# Substitutions in an antibody Fv modelled against FlgK

A phenylalanine on a helix of the bacterial flagellar hook-associated protein FlgK marked one end of the site, among leucine and methionine side chains. All structures and binding outcomes described here came from computation, and none was measured.

Target sequence: MISSVNSTVSALQAYKTQMAVTSNNVANVNTEGFKKSKASLKEGNNGEVQVDVNRVNTPGHRYQELEDDKLVTKETSNVDLAEEFPQMMTTQHAYEANMKVLQAHDQILGTTLDILG

Starting Fv: VH: DVQLQESGPSLVKPSQTLSLTCSVTGDSLTGLDWSWIRKFPGNRLEYMGFVSFTGNTNYNPSLKSRISITRDTSKNQYYLDLNSVTTEDTATYYCANLLLDYWGQGTLVTVSA VL: DIVLTQSPATLSVTPGNSVSLSCRASQSISNYLHWYQQKSHESPRLLIKYAKTLESGIPSRFSGSGSGTDFTLSINSVETEDFGMYFCQQVYTPPSTFGGGTKLEIK

Backbone model:
């Protein structure tokens, strides 16, 4: 019971991090030169979920624009919305499923974990 | 059980700002990111945008820079501001979680002189 | 923006018969399509997620099929409580978009 709750809490924390990374990528899709981050989930030694966040340095598309009567080379973000948005949906579903499990246990434990913190 | 309730004016004059509040009660832990959707006369649905639990936003480009979605986590409330409204903004406005499996009841806002 | 085209606009059916509702996307959206039901004076209700996955609490007479650009919502043996509007939604790329809806009405 308690170890199952701990695995669920670690999964929720990992999905929350993944949501934050993905929503930040989406928010910056139009930010010049922005480099996205990727949250990768892996299983730890005790069955907990761990998350690694890494910057992805793949270049965006380059283009030219007039600024102060000079051509300036600019770069789009490297965010691909067709990659980010579906992952955001699937991560949110995983979060809700695990939260429902934790809420079922909450009636027994009498506490609500501060996951939104 | 998560419950969402929209509140705000039912009548707004053209050129004014439409401001709505979504109050979330019950269990807010199942929804991290929150959306606003509107339904026009004629049954057309439009996804307006979302705000993340970290404050990041994504807005439908059709609303250009007229839209602002914000949150107040201390009140469990989410807000929609839509500036410079016209009669074409007359619609029923819904708040919902990102996945749209929890919806408010909707509130009709009429934009009329 | 990805355009979702639903057909037919209106479908009249006698309870007990089966129906299929079409949703077509202007480009491939893989399986990132959801189906919703909206009855008069109610908020939309999620029926099917990711083209084929039945949402918890939705009767098994509802099913979804398709991928890519062509999607179908099927209702086997329509019941009187099923009448109302049906919408598809793509969640493949922002902005998320909805189809124009199909009204299911009693014949």
């Amino acid at each position: 019971m308690i170890s199952s709750v701990n695995s669920t809490v670690s999964a929720l924390q990992a999905y929350k991090t993944q949501m934050a990374v993905t929503s930040n990528n989406v928010a910056n899709v139009n930010t010049e030169g922005f480099k996205k981050s990727k949250a990768s989930l892996k299983e730890g030694n005790n069955g907990e979920v761990q998350v690694d966040v890494n910057r992805v340095n793949t270049p965006g598309h380059r283009y030219q624009e007039l600024e102060d009567d000079k051509l300036v080379t600019k770069e789009t973000s490297n965010v691909d919305l067709a990659e980010e948005f579906p992952q955001m949906m699937t991560t949110q579903h995983a979060y809700e499923a695990n939260m429902k499990v934790l809420q079922a246990h909450d009636q027994i434990l009498g506490t609500t974990l501060d996951i939104l913190g | 059980d998560v419950q969402l309730q929209e509140s705000g004016p039912s009548l707004v004059k053209p050129s004014q700002t439409l401001s709505l509040t979504c109050s979330v009660t019950g269990d807010s832990l199942t929804g991290l990111d929150w959306s606003w959707i509107r339904k026009f006369p004629g049954n057309r649905l439009e996804y307006m945008g979302f705000v993340s639990f970290t404050g990041n936003t994504n807005y439908n480009p059709s609303l250009k820079s007229r839209i602002s979605i914000t949150r107040d986590t201390s009140k469990n409330q989410y807000y929609l501001d839509l500036n410079s409204v016209t009669t074409e903004d007359t619609a029923t406005y819904y708040c919902a979680n990102l996945l749209l499996d929890y919806w408010g009841q909707g509130t009709l806002v009429t934009v009329s002189a | 923006d990805i355009v979702l085209t639903q057909s037919p606009a209106t479908l009249s059916v006698t309870p007990g018969n089966s129906v299929s509702l079409s949703c077509r996307a202007s480009q491939s959206i893989s399986n990132y399509l959801h189906w919703y039901q909206q009855k008069s004076h109610e908020s939309p209700r999620l029926l099917i997620k990711y083209a084929k996955t039945l949402e918890s609490g939705i009767p098994s007479r509802f099913s979804g099929s398709g991928s890519g650009t062509d999607f179908t919502l099927s209702i086997n043996s329509v019941e009187t409580e099923d009448f109302g509007m049906y919408f598809c939604q793509q969640v493949y790329t922002p902005p998320s978009t909805f189809g124009g809806g199909t009204k299911l009405e009693i014949k």

Numbering is sequential along each chain. Antibody residues carry the label VH or VL, and unlabelled residues belong to FlgK. In the starting model, VL CDR-L3 lay against that phenylalanine, Phe85. VH CDR-H2 covered the helix from Lys16 to Ala27, and VH CDR-H3 met the stretch from Met88 to Glu96.

## Step 1

VH threonine 30, in CDR-H1, was changed to glutamate. The threonine had only grazed Gln92, Tyr95, Glu96 and Met99. The variant was predicted to bind about as well as the starting design, which was retained. VH Glu30 formed a backbone hydrogen bond to Tyr95, and VH Asn56 gained a hydrogen bond to Ser23, while VL Tyr50 lost its bond to the Met89 backbone. These changes may have offset one another.

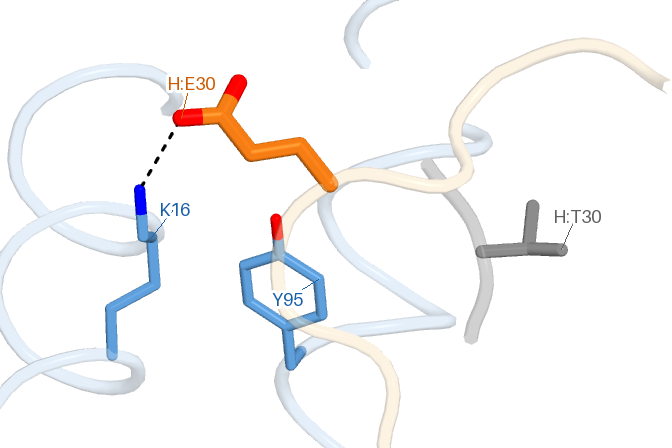
VH threonine 30 to glutamate near Lys16 and Tyr95, with the old side chain gray, the new one orange and target residues blue. Dashes in these pictures mark polar contacts in a single prediction; the description keeps to bonds found in a majority of the models.

## Step 2

VH leucine 29 to methionine, VH asparagine 56 to aspartate and VL proline 94 to leucine were combined. VH Leu29 had rested on Met99, VH Asn56 on Ser23 and Ala27, and VL Pro94 on Leu81 and Phe85. The predicted change in binding was a large decrease, and the set was discarded. The complex could not be modelled reliably, so no single substitution could be blamed.

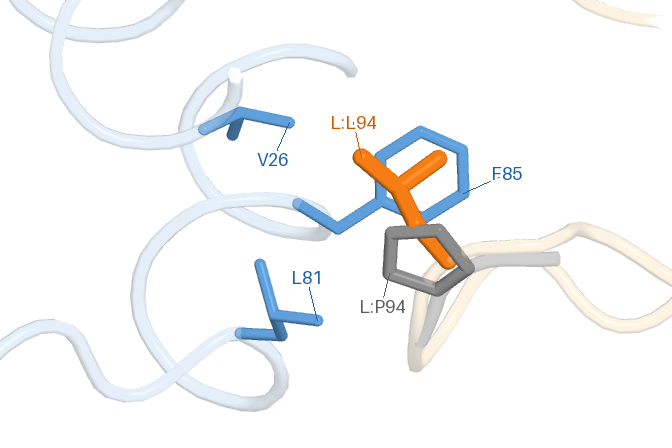
VL proline 94 to leucine, with Val26, Leu81 and Phe85.

## Step 3

This step joined VH glycine 31 to serine, VH phenylalanine 50 to serine and VL tyrosine 50 to aspartate. VH Gly31 had no consistent contact, and VH Phe50 lay against Met88. VL Tyr50 packed against Thr90 and His93 and hydrogen-bonded to His93 and the Met89 backbone.

After these substitutions, modelled affinity fell far below that of the starting design, which stood. No dependable binding geometry emerged. Replacing two aromatic rings with small polar groups plausibly removed too much packing surface.

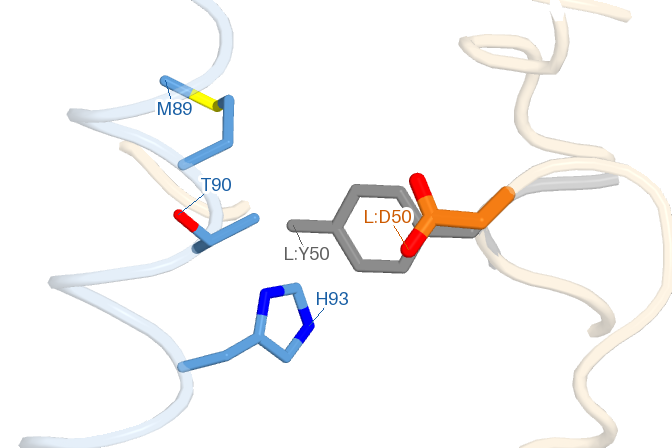
VL tyrosine 50 to aspartate, with Met89, Thr90 and His93.

## Step 4

VH aspartate 33, in CDR-H1, was changed to alanine. The aspartate had made marginal contact with Met19, Met88 and Gln92. The predicted affinity far exceeded that of the starting design, and the variant became the best design so far.

VH Ala33 itself only brushed Gln92. However, VH Thr30 and VH Leu32 gained backbone hydrogen bonds to Gln92 and VH Phe50 reached Phe85, although VL Tyr50 lost packing against Thr90 and His93. A carboxylate beside two methionines pays for shedding water with little in return, and its removal probably let the loop settle against the helix.

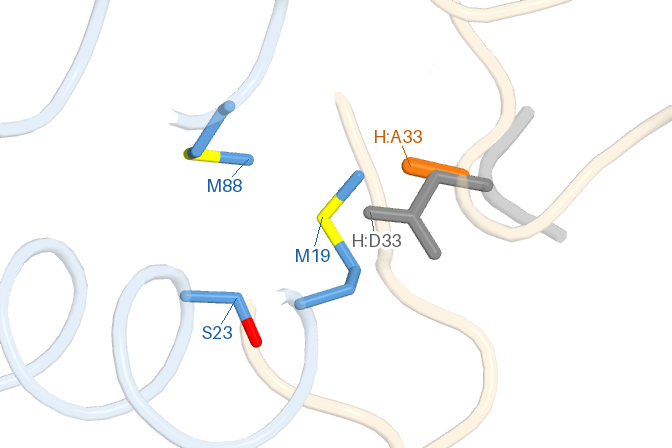
VH aspartate 33 to alanine, with Met19, Ser23 and Met88.

## Step 5

VH threonine 30 to arginine was paired with VL tyrosine 32 to asparagine. VH Thr30 had a backbone hydrogen bond to Gln92, and VL Tyr32 lay against Pro86. Placed in the best design so far, the pair left predicted binding about where it was and was not kept. VH Arg30 made no lasting contact, while VL Asn32 still touched Pro86. Together with step 1, this suggested that VH position 30 tolerated either charge.

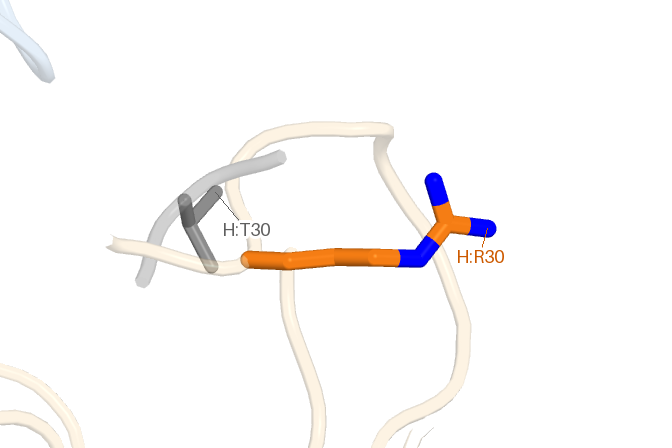
VH threonine 30 to arginine, with no target residue near enough to be drawn.

## Step 6

Three VH substitutions were made: glycine 31 to phenylalanine, leucine 32 to arginine and tyrosine 102 to valine. VH Gly31 had skimmed Gln92, and VH Tyr102 had skimmed Glu96 and Lys100. VH Leu32 packed against Lys16, Met19 and Tyr95 and made a backbone hydrogen bond to Gln92.

The computed effect on binding was a large reduction, and the set was dropped. The Fv could not be placed with confidence. An arginine in a largely nonpolar spot beside Lys16 was a plausible cause, as was crowding by the added ring.

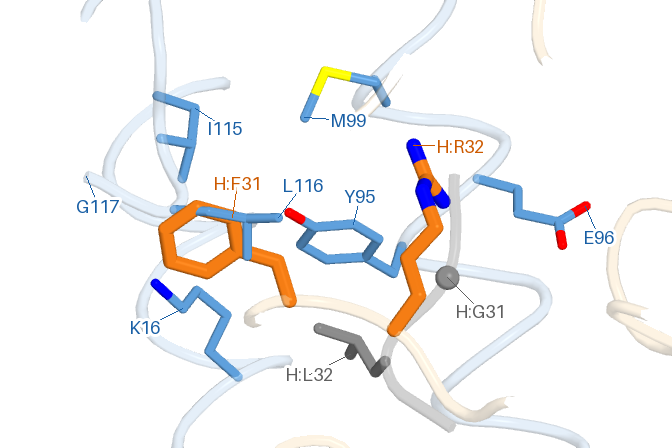
VH leucine 32 to arginine and VH glycine 31 to phenylalanine, with target residues including Lys16, Tyr95, Glu96 and Met99.

## Step 7

VH aspartate 27 to isoleucine, VH leucine 32 to alanine and VH leucine 99 to glutamine were introduced together. VH Asp27 had hydrogen-bonded to Gln103, VH Leu32 sat against Lys16, Met19 and Tyr95, and VH Leu99 against Met89, Gln92 and His93. The variant was expected to bind far less tightly than the best design so far and was set aside. It gave no reliable complex. The loss of two well-packed leucines may have been responsible, although neither was isolated here.

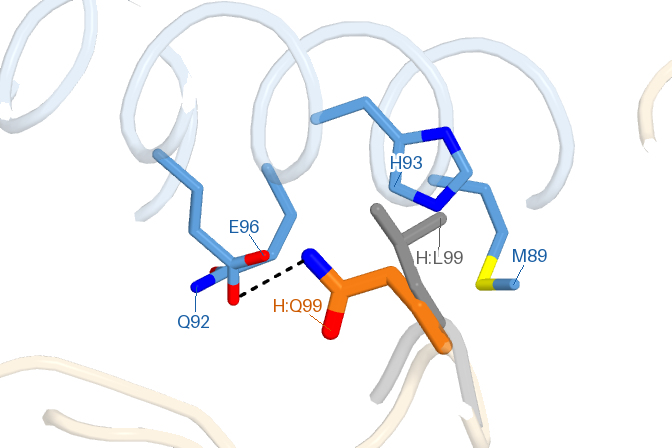
VH leucine 99 to glutamine, with Met89, Gln92, His93 and Glu96.

## Step 8

VL serine 96, which touched Phe85 from CDR-L3, was changed to threonine. Predicted binding was essentially unchanged, and the serine was retained. VL Thr96 also touched Phe85. VL Tyr50 gained packing and a hydrogen bond with His93, while VL Thr93 lost contact with Ala82. The extra methyl group apparently fitted without adding much.

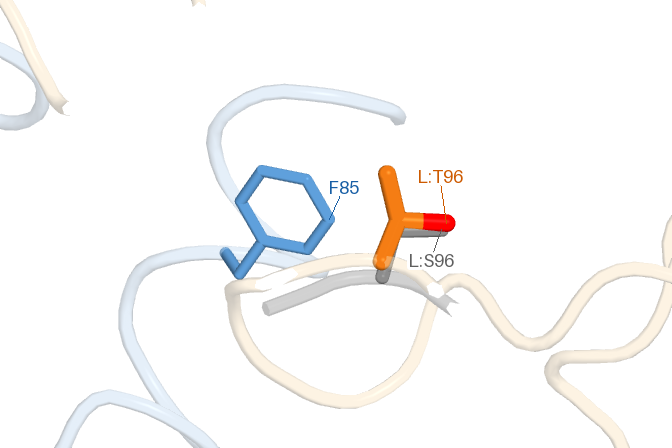
VL serine 96 to threonine, with Phe85.

## Step 9

VH leucine 32 was changed to valine. The leucine had contacted Lys16, Met19 and Tyr95, with a backbone hydrogen bond to Gln92. After this substitution, the Fv showed a large loss in predicted affinity, and the leucine was kept.

VH Val32 only grazed Gln92 and Glu96. The hydrogen bonds from VH Thr30 to Gln92 and from VH Ser52 to Ser23 disappeared, and VH Phe53 left Ala20 and gained contact with Gln92 and Tyr95. Valine is nonpolar but shorter and branched near the backbone, so the position seemed to require leucine's reach and shape.

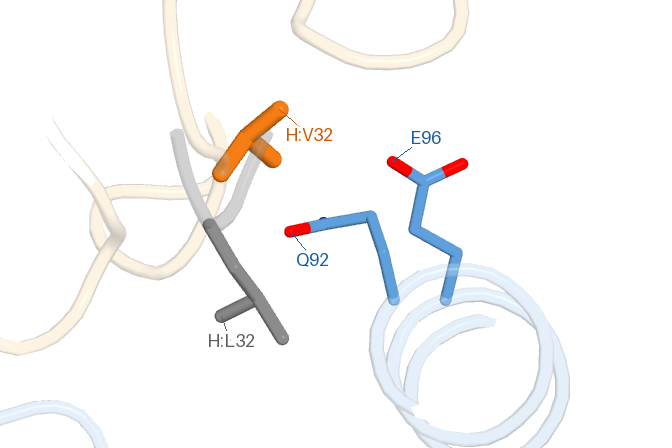
VH leucine 32 to valine, with Gln92 and Glu96.

## Step 10

VH glycine 31 to serine was paired with VL proline 94 to leucine. VH Gly31 had lightly touched Gln92, and VL Pro94 lay against Leu81 and Phe85. The predicted affinity exceeded that of the best design so far, and both substitutions were carried forward.

VH Ser31 remained marginal, whereas VL Leu94 added Val26 to the proline's contacts. VL Val91 reached Phe85 and VL Tyr50 engaged His93, while VH Leu29 left Met99 and VH Phe50 left Phe85. Better filling of the nonpolar patch by leucine was a likely explanation, but the serine's share was unknown. Both substitutions had appeared in rejected sets (steps 2 and 3), showing that a combination says little about each member.

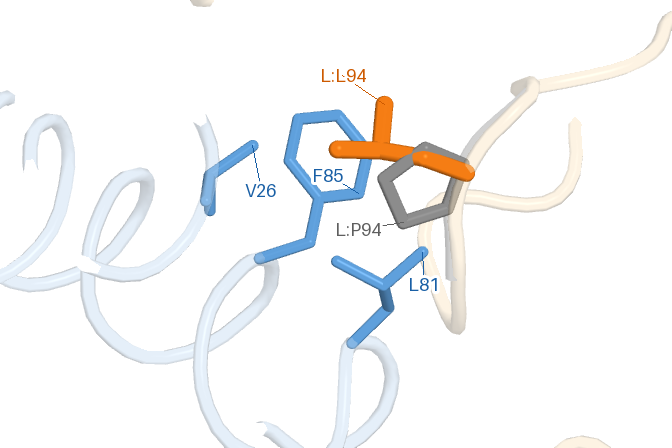
VL proline 94 to leucine, with Val26, Leu81 and Phe85.

## Step 11

VH asparagine 56 to glutamine was combined with VL serine 96 to tryptophan. VH Asn56 had hydrogen-bonded to Ser23 and packed against Ser23, Asn24 and Ala27, and VL Ser96 touched Phe85. Added to the best design so far, the pair shifted predicted binding sharply downward and was discarded. No trustworthy model of the complex resulted. Both replacements were larger, and either may have overfilled a close contact.

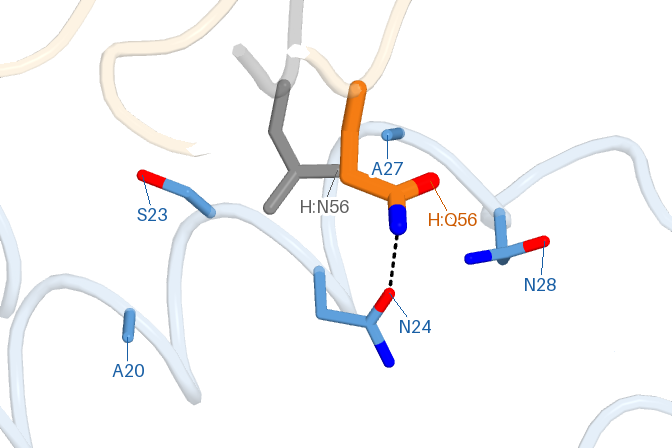
VH asparagine 56 to glutamine, with Ala20, Ser23, Asn24, Ala27 and Asn28.

## Step 12

VH leucine 99, in CDR-H3, was changed to tryptophan. The leucine had rested against Met89, Gln92 and His93. The modelled effect on binding was a large reduction, and the leucine stayed. VH Trp99 contacted Met19 in place of those residues, and VL Tyr50 lost its hydrogen bond to His93. The indole was probably too bulky for the original space and forced a less favorable arrangement.

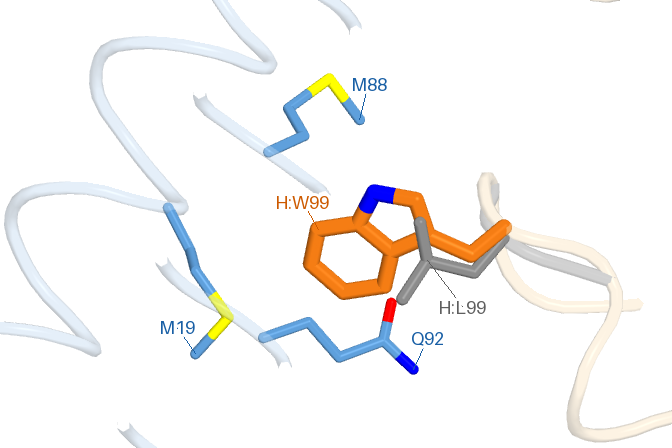
VH leucine 99 to tryptophan, with Met19, Met88 and Gln92.

## Step 13

VL tyrosine 92, which lay against Ala82, was changed to phenylalanine. The variant was expected to bind about as well as the best design so far and was not adopted. VL Phe92 kept the Ala82 contact, suggesting that the hydroxyl contributed little.

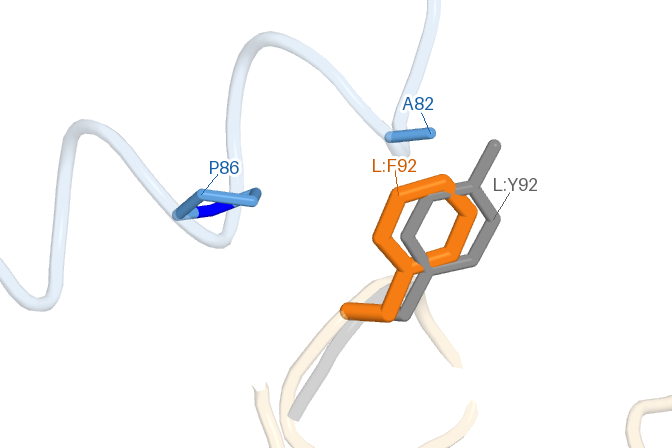
VL tyrosine 92 to phenylalanine, with Ala82 and Pro86.

## Step 14

VH asparagine 56 was changed to aspartate. The amide had hydrogen-bonded to Ser23, with further contact at Asn24 and Ala27. No appreciable change in binding was predicted, and the asparagine was retained.

VH Asp56 preserved the Ser23 bond and Ala27 contact and bonded to the Asn24 backbone, while VH Thr54 gained contact with Ala20. A similarly sized hydrogen-bond acceptor apparently served equally well. With step 10, this cast suspicion for step 2 on VH leucine 29 to methionine, although the backgrounds differed.

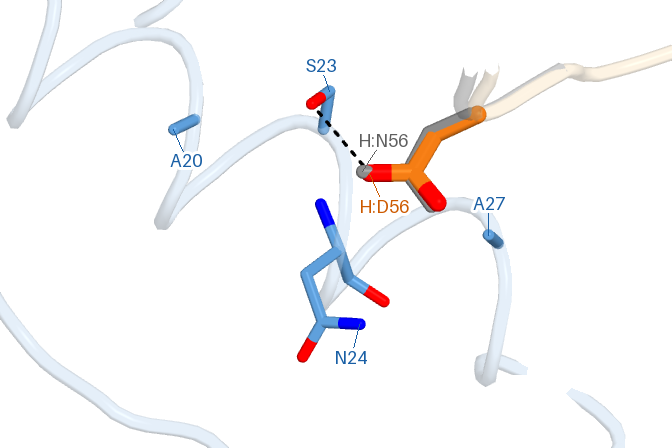
VH asparagine 56 to aspartate, with Ala20, Ser23, Asn24 and Ala27.

## Step 15

VH asparagine 58 to tyrosine, VH aspartate 101 to serine and VL serine 96 to threonine were combined. VH Asn58 had touched Val26, VH Asp101 lay near the like-charged Glu96, and VL Ser96 touched Phe85. After these substitutions, the Fv showed a gain in predicted affinity and became the best design so far.

VH Tyr58 and VL Thr96 kept their predecessors' partners, VH Ser101 made no regular contact, and VH Leu98 gained Met19. Relief of charge repulsion and a broader ring against Val26 could each have helped. The threonine had been neutral in step 8, but the two VH substitutions were not separated.

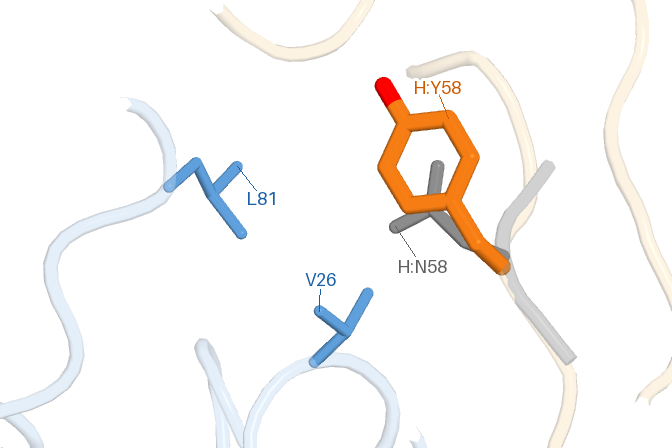
VH asparagine 58 to tyrosine, with Val26 and Leu81.

## Step 16

VH leucine 98 to phenylalanine was paired with VL tyrosine 92 to phenylalanine. VH Leu98 had packed against Met19, Met88 and Gln92, and VL Tyr92 against Ala82. The computed affinity roughly equalled that of the best design so far, which stood. VH Phe98 added Phe85 and Met89 to its contacts, and VL Phe92 stayed on Ala82. There was apparently room for a ring at VH position 98, but wider contact brought no predicted gain.

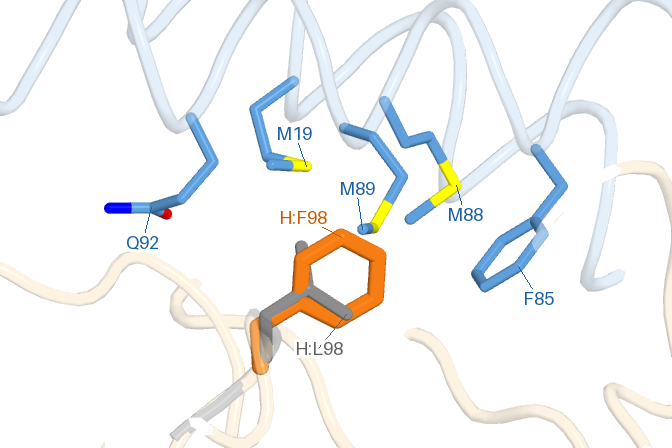
VH leucine 98 to phenylalanine, with Met19, Phe85, Met88, Met89 and Gln92.

## Step 17

VH leucine 98 to methionine was paired with VL tyrosine 92 to leucine. The original residues had again contacted Met19, Met88 and Gln92, and Ala82, respectively. In the best design so far, the pair left predicted binding nearly unchanged and was not kept. VH Met98 exchanged Met19 for Phe85, VL Leu92 held Ala82, and VL Val91 lost Met89. Both positions seemed to accept nonpolar side chains of varied shape.

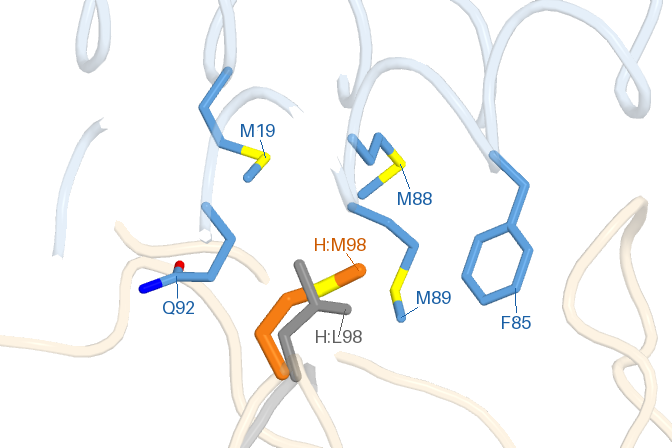
VH leucine 98 to methionine, with Met19, Phe85, Met88, Met89 and Gln92.

## Step 18

VH leucine 32 to tyrosine, VL leucine 94 to arginine and VL threonine 96 to phenylalanine were introduced together. VH Leu32 had packed against Lys16, Met19 and Tyr95, VL Leu94 against Val26, Leu81 and Phe85, and VL Thr96 against Phe85. The predicted effect on binding was a large reduction, and the set was discarded. The placement of the Fv was uncertain. A charge in the nonpolar patch, or crowding by either ring, could have accounted for the result.

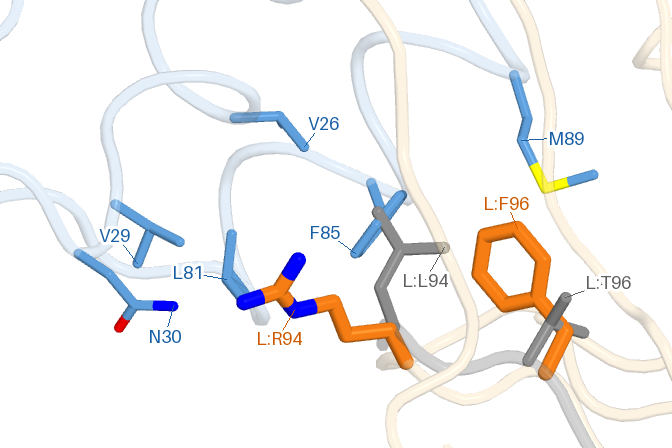
VL leucine 94 to arginine and VL threonine 96 to phenylalanine, with target residues including Val26, Leu81, Phe85 and Met89.

## Final design

The best design overall came from step 15. It carried VH Ser31, Ala33, Tyr58 and Ser101 with VL Leu94 and Thr96. Its interface was modelled with confidence, and it was predicted to bind far better than the starting Fv.

Final Fv: VH: DVQLQESGPSLVKPSQTLSLTCSVTGDSLTSLAWSWIRKFPGNRLEYMGFVSFTGNTYYNPSLKSRISITRDTSKNQYYLDLNSVTTEDTATYYCANLLLSYWGQGTLVTVSA VL: DIVLTQSPATLSVTPGNSVSLSCRASQSISNYLHWYQQKSHESPRLLIKYAKTLESGIPSRFSGSGSGTDFTLSINSVETEDFGMYFCQQVYTLPTTFGGGTKLEIK

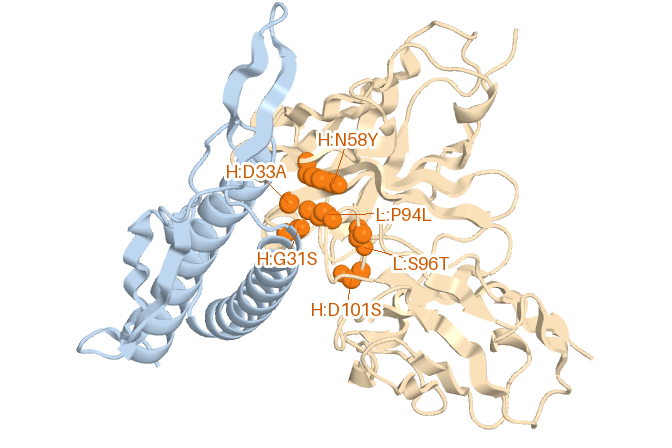
The final complex, with FlgK pale blue, the Fv pale orange and side chains that differ from the start as orange spheres.

## What the predictions favored

The predictions favored nonpolar packing on both helical segments. Leucine was preferred at VH position 32, against Lys16, Met19 and Tyr95, and at VH position 99, against Met89, Gln92 and His93. Valine at the former and tryptophan at the latter were strongly disfavored. The patch formed by Val26, Leu81 and Phe85 suited VL Leu94, flanked by VH Tyr58 and a small serine or threonine at VL position 96. VH Phe50, VH Phe53 and VL Tyr50 supplied aromatic contacts throughout the accepted designs.

Polar contacts included backbone hydrogen bonds from CDR-H1 to Gln92 and a bond to Ser23 from asparagine or aspartate at VH position 56. VH position 30 tolerated charge, and VH position 98 and VL position 92 accepted several nonpolar residues.

The clearest predicted gain came from alanine in place of aspartate at VH position 33, beside Met19 and Met88. On the less direct evidence of combined substitutions, the predictions also favored avoiding an acid near Glu96, arginine at VH position 32 or VL position 94, and large rings at VL position 96.